# Mutating a nanobody against a DUF2249 protein

The target is a bacterial DUF2249 domain-containing protein.

Target sequence: MSDTEQVLDVRNEPPFRRHELIFRTYQALQPGEGFLLVNDHDPKPLYYQFSAEHAGEFTWDYVETGPDVWRVRIGRTAP

Starting nanobody, numbered sequentially along the chain: QVQLQESGGGLVQAGGSLRLSCAASGHTSYISEVGWFRQAPGKEREFVGAIYWYAPIASYADSVKDRFTISRDNAKNTVYLEMNNLKPEDTAVYYCAASLDIGIAGPDSSKYDYWGQGTQVTVSS

All structures here are computer models, and every binding outcome is a prediction drawn from them.

## 1. I102S

Ile102, in the binder's CDR3, nestles among the target's Arg18, His19, Ile22, Asn39 and Leu46, sharing a backbone hydrogen bond with Leu46. Would I102S outcompete its parent, the starting design?

No, it is predicted to lose. Serine hydrogen-bonds to Asn39 and still touches Leu46, but gives up the other contacts. A small polar group probably underfills this partly greasy pocket.

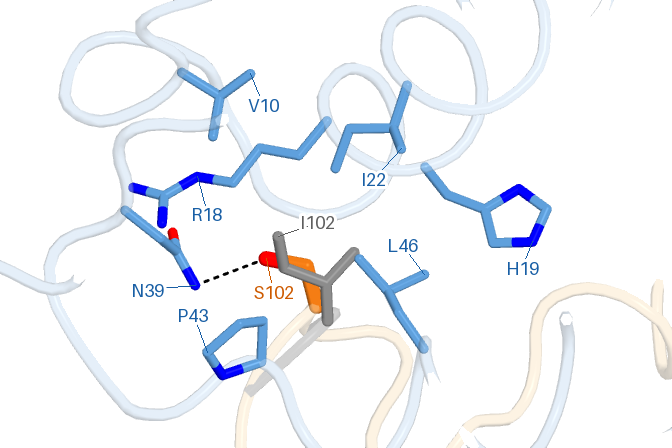
I102S near the target's Arg18, His19, Asn39 and Leu46, with the old side chain gray, the new one orange and target residues blue. Here and below, any dashes link polar atoms that lie close in one sampled model; the text counts only contacts that most of the models share.

## 2. G103L + I104Q

In CDR3, Gly103 skims the target's loop around His41, while Ile104 lies against Asp42, Lys44 and Pro45 and bonds to Asp42 backbone to backbone. Is G103L + I104Q an upgrade?

No, a predicted downgrade. Leu103 reaches His41, but Gln104 only grazes Pro45, and the binder's Asp101 and Lys111 lose hold of His41. The new bulk may unseat CDR3, though either mutation could be responsible.

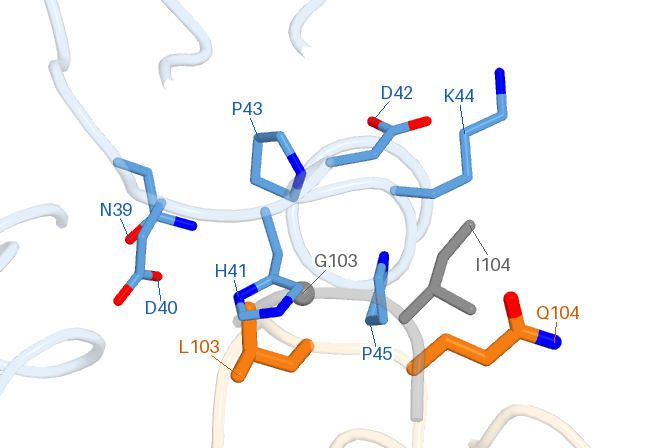
G103L + I104Q beside the target's His41, Asp42, Lys44 and Pro45.

## 3. Y54I + D113E

Tyr54, in CDR2, covers the target's helical Tyr48, Gln49 and Ala52 and hydrogen-bonds to Gln49. Asp113, in CDR3, just brushes the target's Pro15. What is the binding outcome of Y54I + D113E?

A large predicted reduction, with no reliable docking to inspect. Losing a flat, polar ring at 54 is a plausible cause, but it is not tested alone.

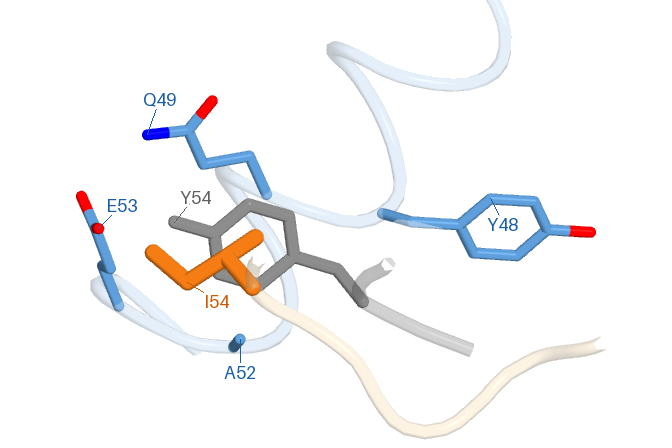
Y54I beside the target's Tyr48, Gln49 and Ala52.

## 4. Y54H + I104L

The binder's Tyr54 rests on the target's Tyr48, Gln49 and Ala52, and its Ile104 on Asp42, Lys44 and Pro45. Is Y54H + I104L beneficial, detrimental or neutral?

Beneficial, the models say, and this mutant becomes the parent. His54 keeps a ring against Tyr48 and Gln49. Leu104 still touches Asp42 and Pro45 and retains the backbone bond. The binder's Ser29 loses its hydrogen bond to Gln49, and the contacts offer no clear explanation for the gain.

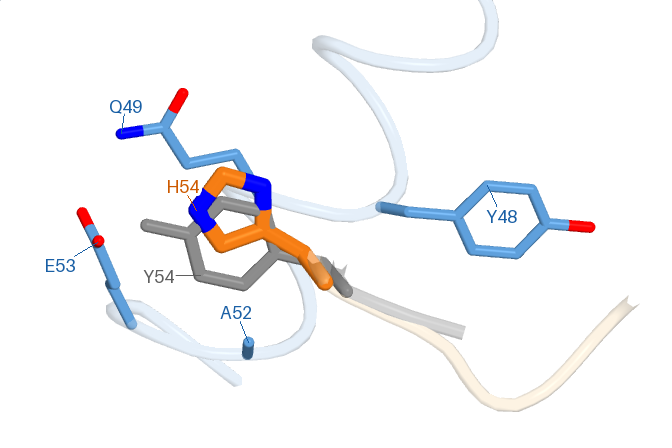
Y54H beside the target's Tyr48, Gln49 and Ala52.

## 5. Y30M + G103F

Tyr30, in CDR1, hardly meets the target's His19, and the binder's Gly103 sits lightly over the His41 loop. Does Y30M + G103F bind more or less avidly than the parent?

Far less avidly, by prediction. Met30 makes only glancing contact, and Phe103 leans on His41. Although the binder's Ser29 regains Gln49, CDR3 loses its hydrogen bonds to His41, Asp42 and Leu46. This suggests that a ring at 103 pries the loop away.

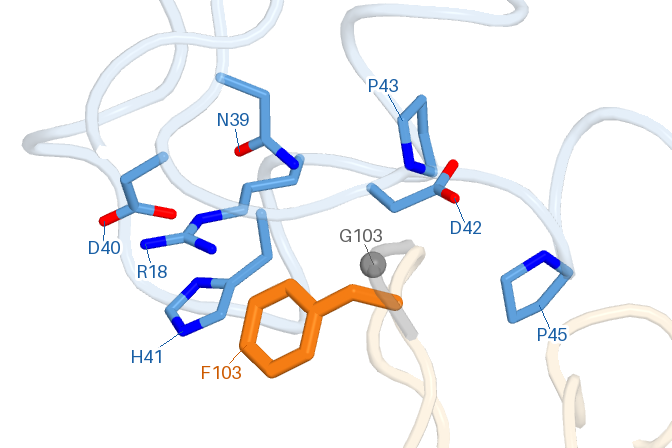
G103F near the target's Asn39, His41, Asp42 and Pro45.

## 6. H54S + I102R

The binder's His54 touches the target's Tyr48 and Gln49, and Ile102 fills the pocket between His19 and Leu46. In short, what does H54S + I102R do to binding?

Predicted binding is greatly reduced, and the model finds no convincing arrangement. Serine removes a ring, while arginine brings a long, charged chain to a pocket bordered by the target's Arg18. Either could be costly.

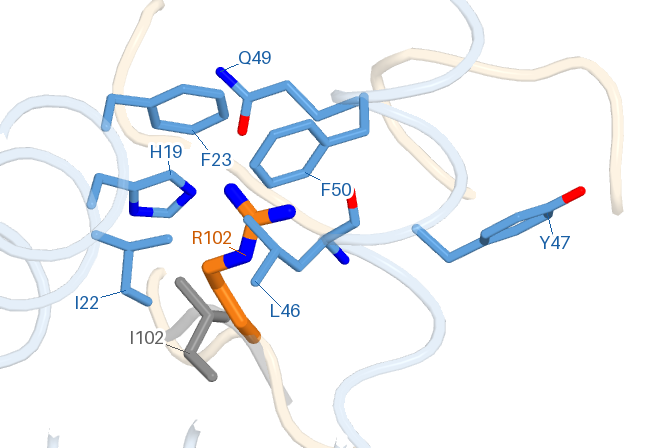
I102R, laid onto the parent's pose, near the target's His19, Ile22, Leu46 and Phe50.

## 7. G103P + L104R

The binder's Gly103 grazes the target's His41 loop, and Leu104 contacts Pro45 and Asp42, bonding to the latter's backbone. Would G103P + L104R outcompete the parent?

No, it is expected to lose badly, and its placement is uncertain. Proline restricts the backbone and removes an amide hydrogen, while arginine adds positive charge near the target's Lys44. Their effects cannot be separated.

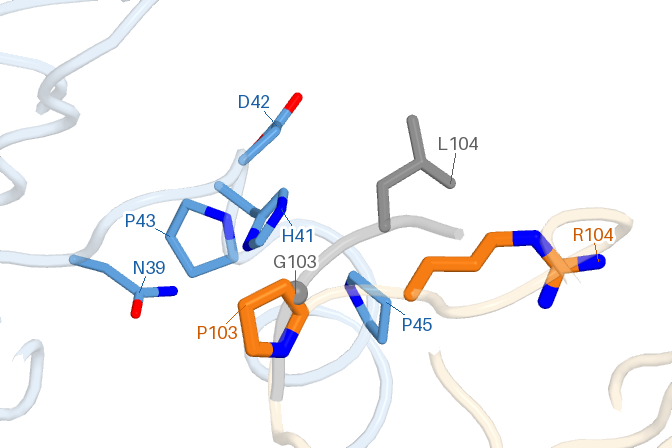
G103P + L104R beside the target's His41, Asp42 and Pro45.

## 8. D101L

In this parent, CDR3's Asp101 forms a salt bridge with the target's Arg18 and a hydrogen bond with His41, while sitting near the like-charged Asp40. Is D101L an upgrade?

No, a steep predicted downgrade. Leucine touches Pro15 instead, and the binder's Ile102 loses its backbone bond to Leu46. A nonpolar contact apparently cannot repay the loss of an engaged salt bridge and its accompanying hydrogen bonding.

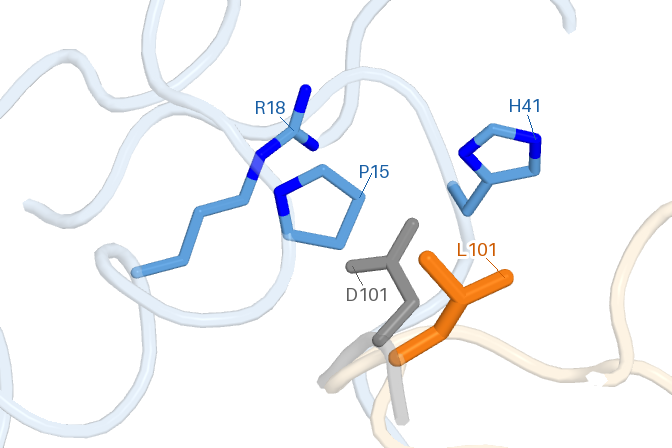
D101L among the target's Pro15, Arg18 and His41.

## 9. I57M + G103L

Ile57, in CDR2, leans on the target's Tyr48, and the binder's Gly103 lies just off the His41 loop. What is the binding outcome of I57M + G103L?

A sharp predicted reduction, with no trustworthy model of the complex. Another loss involving position 103 hints that a side chain there is unwelcome, although methionine may contribute.

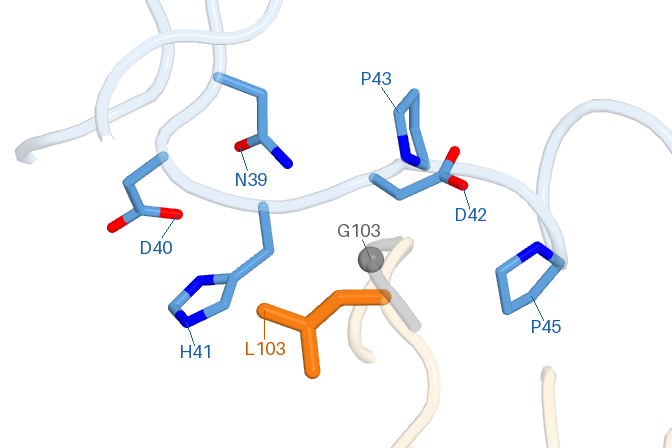
G103L beside the target's Asn39, His41, Asp42 and Pro45.

## 10. S32M + L104D

Ser32, in CDR1, scarcely reaches the target's Pro45. The binder's Leu104 touches Pro45 and Asp42, with a backbone bond to Asp42. Is S32M + L104D beneficial, detrimental or neutral?

It is predicted to be beneficial, and both mutations pass into the new parent. Met32 spans His19, Pro45 and Gln49, plausibly filling space that serine leaves empty. Asp104 keeps the backbone bond and Pro45 contact despite the like charge of Asp42. Meanwhile, the binder's Ile102 leaves Arg18, and Asp101 loses its salt bridge to it. Neither mutation can claim the gain alone.

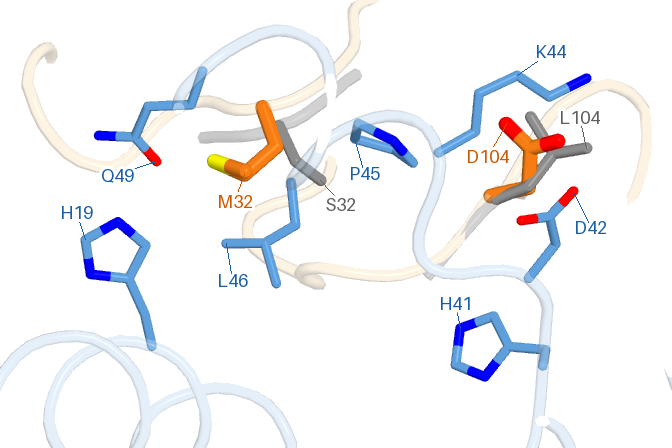
S32M + L104D near the target's His19, Asp42, Pro45 and Gln49.

## 11. I57V + G103E

The binder's Ile57 contacts the target's Tyr48, while Gly103 only skirts the His41 loop. Does I57V + G103E bind more or less avidly than the parent?

Less avidly, according to the prediction. Val57 still meets Tyr48. Glu103 touches His41 but comes near the target's negative Asp40, and CDR3's hydrogen bonds to His41, Asp42 and Leu46 disappear. Crowding at 103, perhaps compounded by repulsion, is the likelier cause.

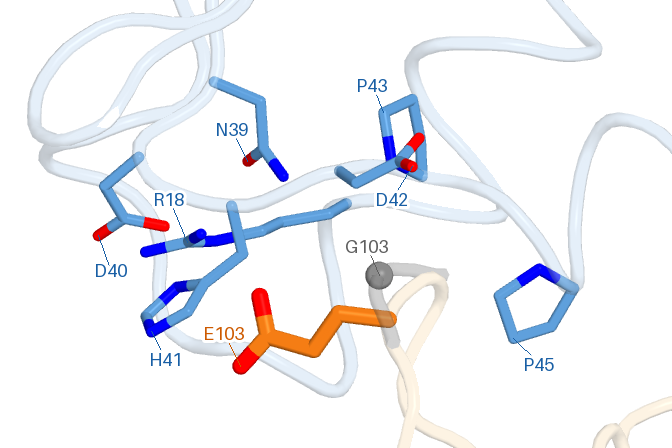
G103E near the target's Arg18, Asp40, His41 and Asp42.

## 12. D101L

In the present parent, the binder's Asp101 hydrogen-bonds to the target's His41 but has no salt bridge to Arg18. How would you sum up the effect of D101L here?

Predicted binding is enhanced, and this mutant becomes the parent. Leu101 settles against His41. In CDR1, Ser29 gains backbone hydrogen bonds to His19 and Gln49, and Tyr30 meets Phe16. Some contacts go, including the backbone bond from the binder's Ile102 to Leu46.

The same mutation loses heavily in mutant 8. With the salt bridge already gone, the aspartate is probably cheaper to replace, so a mutation's value can depend on its parent.

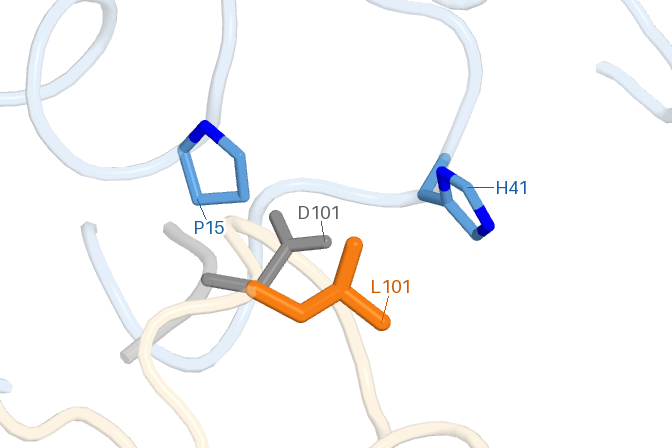
D101L beside the target's Pro15 and His41.

## 13. Y52F + I102P

Tyr52, in CDR2, lies on the target's Pro45 and Tyr48. The binder's Ile102 now contacts Arg18, His19, Pro43 and Leu46, with a backbone hydrogen bond to Asn39. Would Y52F + I102P outcompete the parent?

No, it is predicted to fall far behind. Phe52 keeps tyrosine's contacts and adds Lys44. Pro102 retains the Asn39 bond but trades His19 and Pro43 for Pro15 and Ile22. CDR1 loses its hydrogen bonds to His19, Glu20 and Gln49. Proline may shift how the binder sits, though the missing hydroxyl at 52 could also matter.

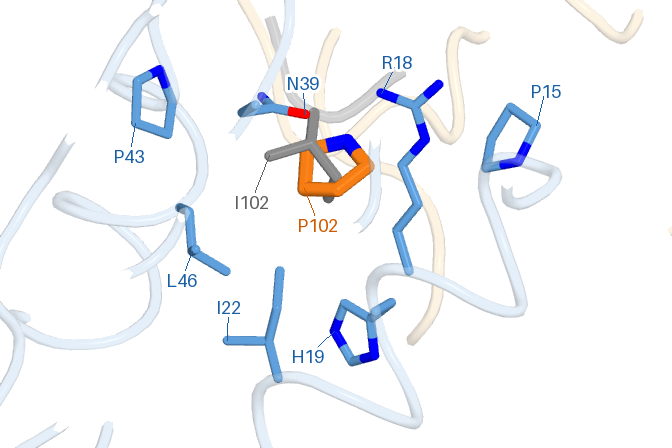
I102P among the target's Pro15, Arg18, His19, Ile22 and Leu46.

## 14. I102V + G103V

The binder's Ile102 occupies the pocket by the target's Arg18, His19 and Leu46, and Gly103 brushes His41, Asp42 and Pro45. Is I102V + G103V an upgrade?

No, the models call it a major downgrade. Val102 touches His19, Ile22 and Leu46 but loses Arg18 and the Asn39 bond, while Val103 presses on His41. The binder's Ser29 loses its hydrogen bonds, and Tyr30 leaves Phe16. Less bulk in the pocket and more beside it may both disturb the fit.

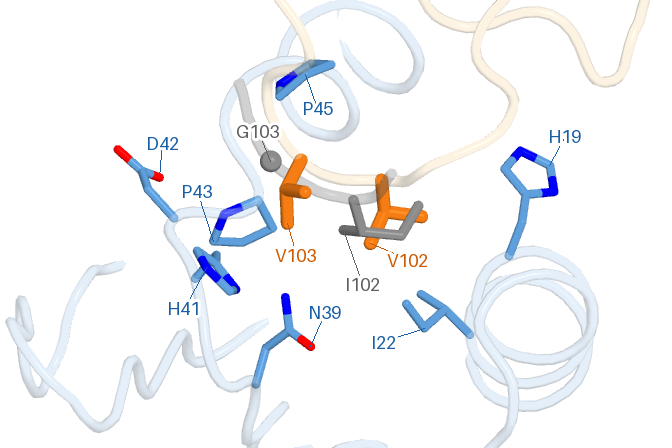
I102V + G103V near the target's His19, Ile22, Asn39 and His41.

## 15. I57F + K111L

The binder's Ile57 touches the target's Tyr48, and CDR3's Lys111 has only a faint contact with His41. What is the binding outcome of I57F + K111L?

No meaningful shift is predicted, and the parent stays. Phe57 meets the same Tyr48, and Leu111 has no consistent partner. Both positions seem peripheral enough to tolerate these swaps.

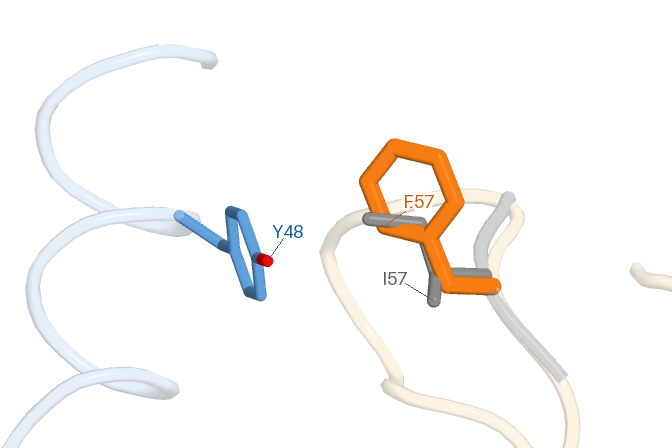
I57F beside the target's Tyr48.

## 16. Y30K + D104I

The binder's Tyr30 now lies against the target's Phe16, His19 and Glu20, hydrogen-bonding to Glu20. Its Asp104 forms a salt bridge with the target's Lys44. Is Y30K + D104I beneficial, detrimental or neutral?

Strongly detrimental in the prediction, which yields no dependable docking. An aromatic ring and a salt bridge go together. Since the starting design accommodates Ile104, the loss of Tyr30 is a reasonable suspect, but an unproven one.

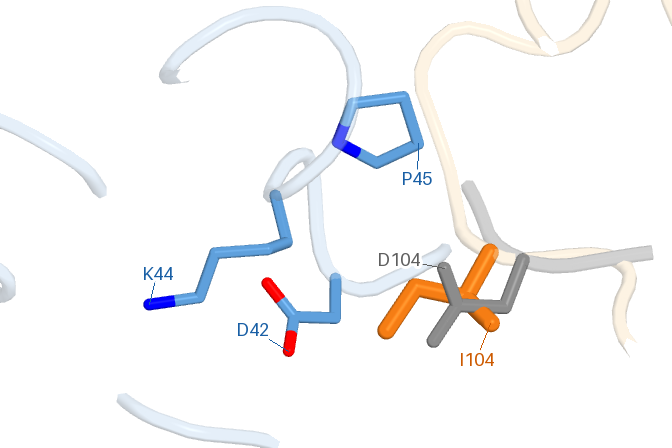
D104I beside the target's Asp42, Lys44 and Pro45.

## 17. Y30N + D104E

The binder's Tyr30 spans the target's Phe16, His19 and Glu20, and Asp104 pairs with Lys44. Does Y30N + D104E bind more or less avidly than the parent?

Less avidly, the models suggest. Asn30 touches and hydrogen-bonds to His19 but reaches neither Phe16 nor Glu20. Glu104 keeps the charge yet misses the salt bridge, and the binder's Ser29 loses its bond to Gln49. Asparagine may be too small to replace the ring, though both sites lose contacts.

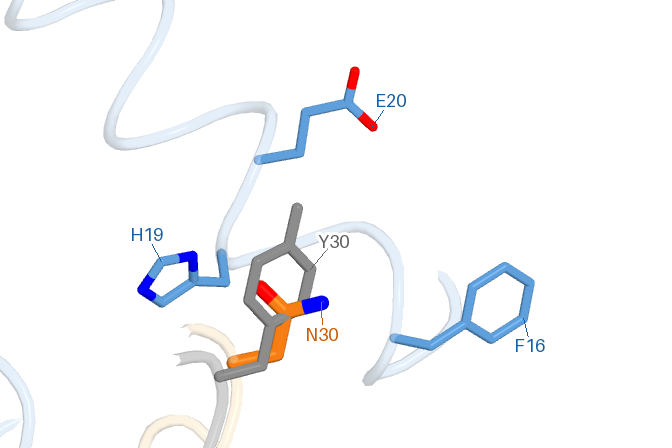
Y30N beside the target's Phe16, His19 and Glu20.

## 18. D104S

The binder's Asp104 makes a salt bridge to Lys44, at the start of a target helix. In short, what does D104S do to binding?

Predicted binding is essentially unaltered, so the parent is kept. Serine merely grazes Asp42 and Pro45. The salt bridge therefore seems dispensable, perhaps because water competes for it. This points toward Tyr30 in mutants 16 and 17, although larger residues at 104 could carry their own costs.

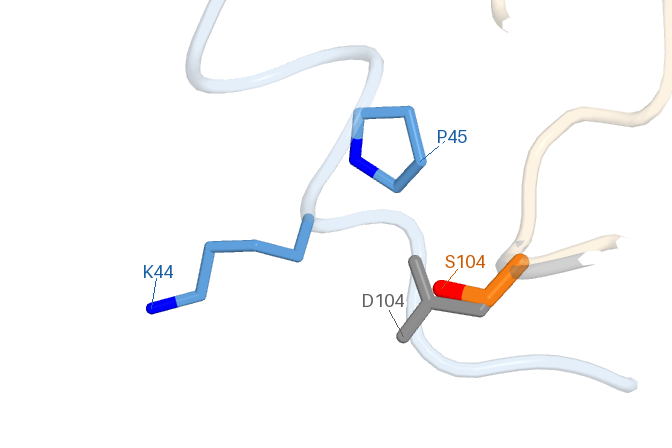
D104S beside the target's Lys44 and Pro45.

## 19. I102T

The binder's Ile102 sits among the target's Arg18, His19, Pro43 and Leu46, its backbone bonded to Asn39. Would I102T outcompete the parent?

No, it is predicted to lose by a wide margin. Threonine hydrogen-bonds to Asn39 but gives up the packing, and CDR1 loses its Phe16 contact and its bonds to Glu20 and Gln49. As with serine, a hydrogen bond seems a poor substitute for nonpolar bulk here.

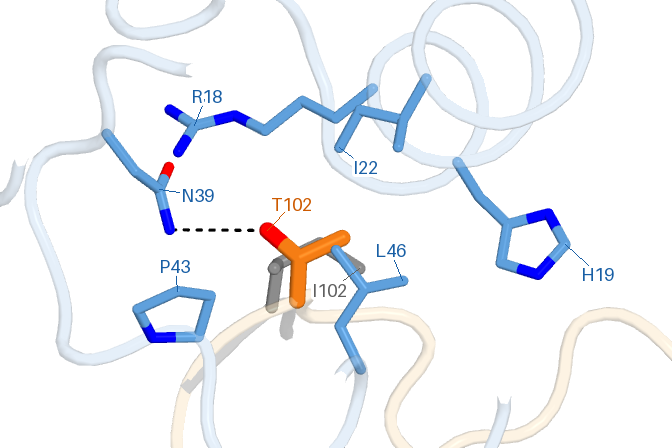
I102T among the target's Arg18, His19, Asn39 and Leu46.

## What the predictions favor

The best design is mutant 12, which differs from the start by S32M + Y54H + D101L + I104D. It is predicted to bind far better than the starting nanobody, with a confidently modelled interface.

Final sequence: QVQLQESGGGLVQAGGSLRLSCAASGHTSYIMEVGWFRQAPGKEREFVGAIYWHAPIASYADSVKDRFTISRDNAKNTVYLEMNNLKPEDTAVYYCAASLLIGDAGPDSSKYDYWGQGTQVTVSS

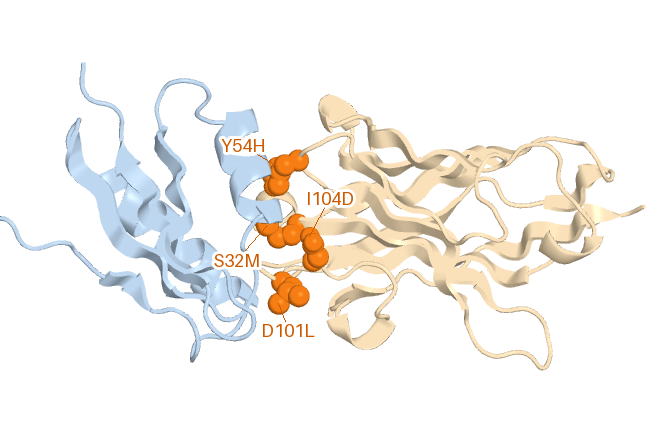
The whole final complex, with the target pale blue, the binder pale orange and side chains that differ from the start as orange spheres.

The predictions favor isoleucine at binder position 102, filling the pocket formed by the target's Arg18, His19, Pro43 and Leu46. Next to it they favor glycine at 103. Every replacement there loses, albeit always alongside another mutation. Leucine at 101 suits the target's His41, but only in a parent where Asp101 no longer pairs with Arg18.

On the target helix bearing Phe16, His19 and Glu20, the models favor the binder's Tyr30, which offers both a ring and a hydrogen bond. The binder's His27 and Leu100 also touch Phe16, and Ser29's backbone bonds to His19 and Gln49. Against the target's Pro45, Tyr48 and Gln49, they favor Met32 and rings at 52 and 54, though the evidence comes from paired mutations. Binder position 57 appears to accept isoleucine or phenylalanine, and 104 does about as well with serine as with aspartate.

The predictions argue against small or polar residues at 102, any side chain at 103, removing the rings at 30 and 54, and replacing Asp101 while its salt bridge is intact.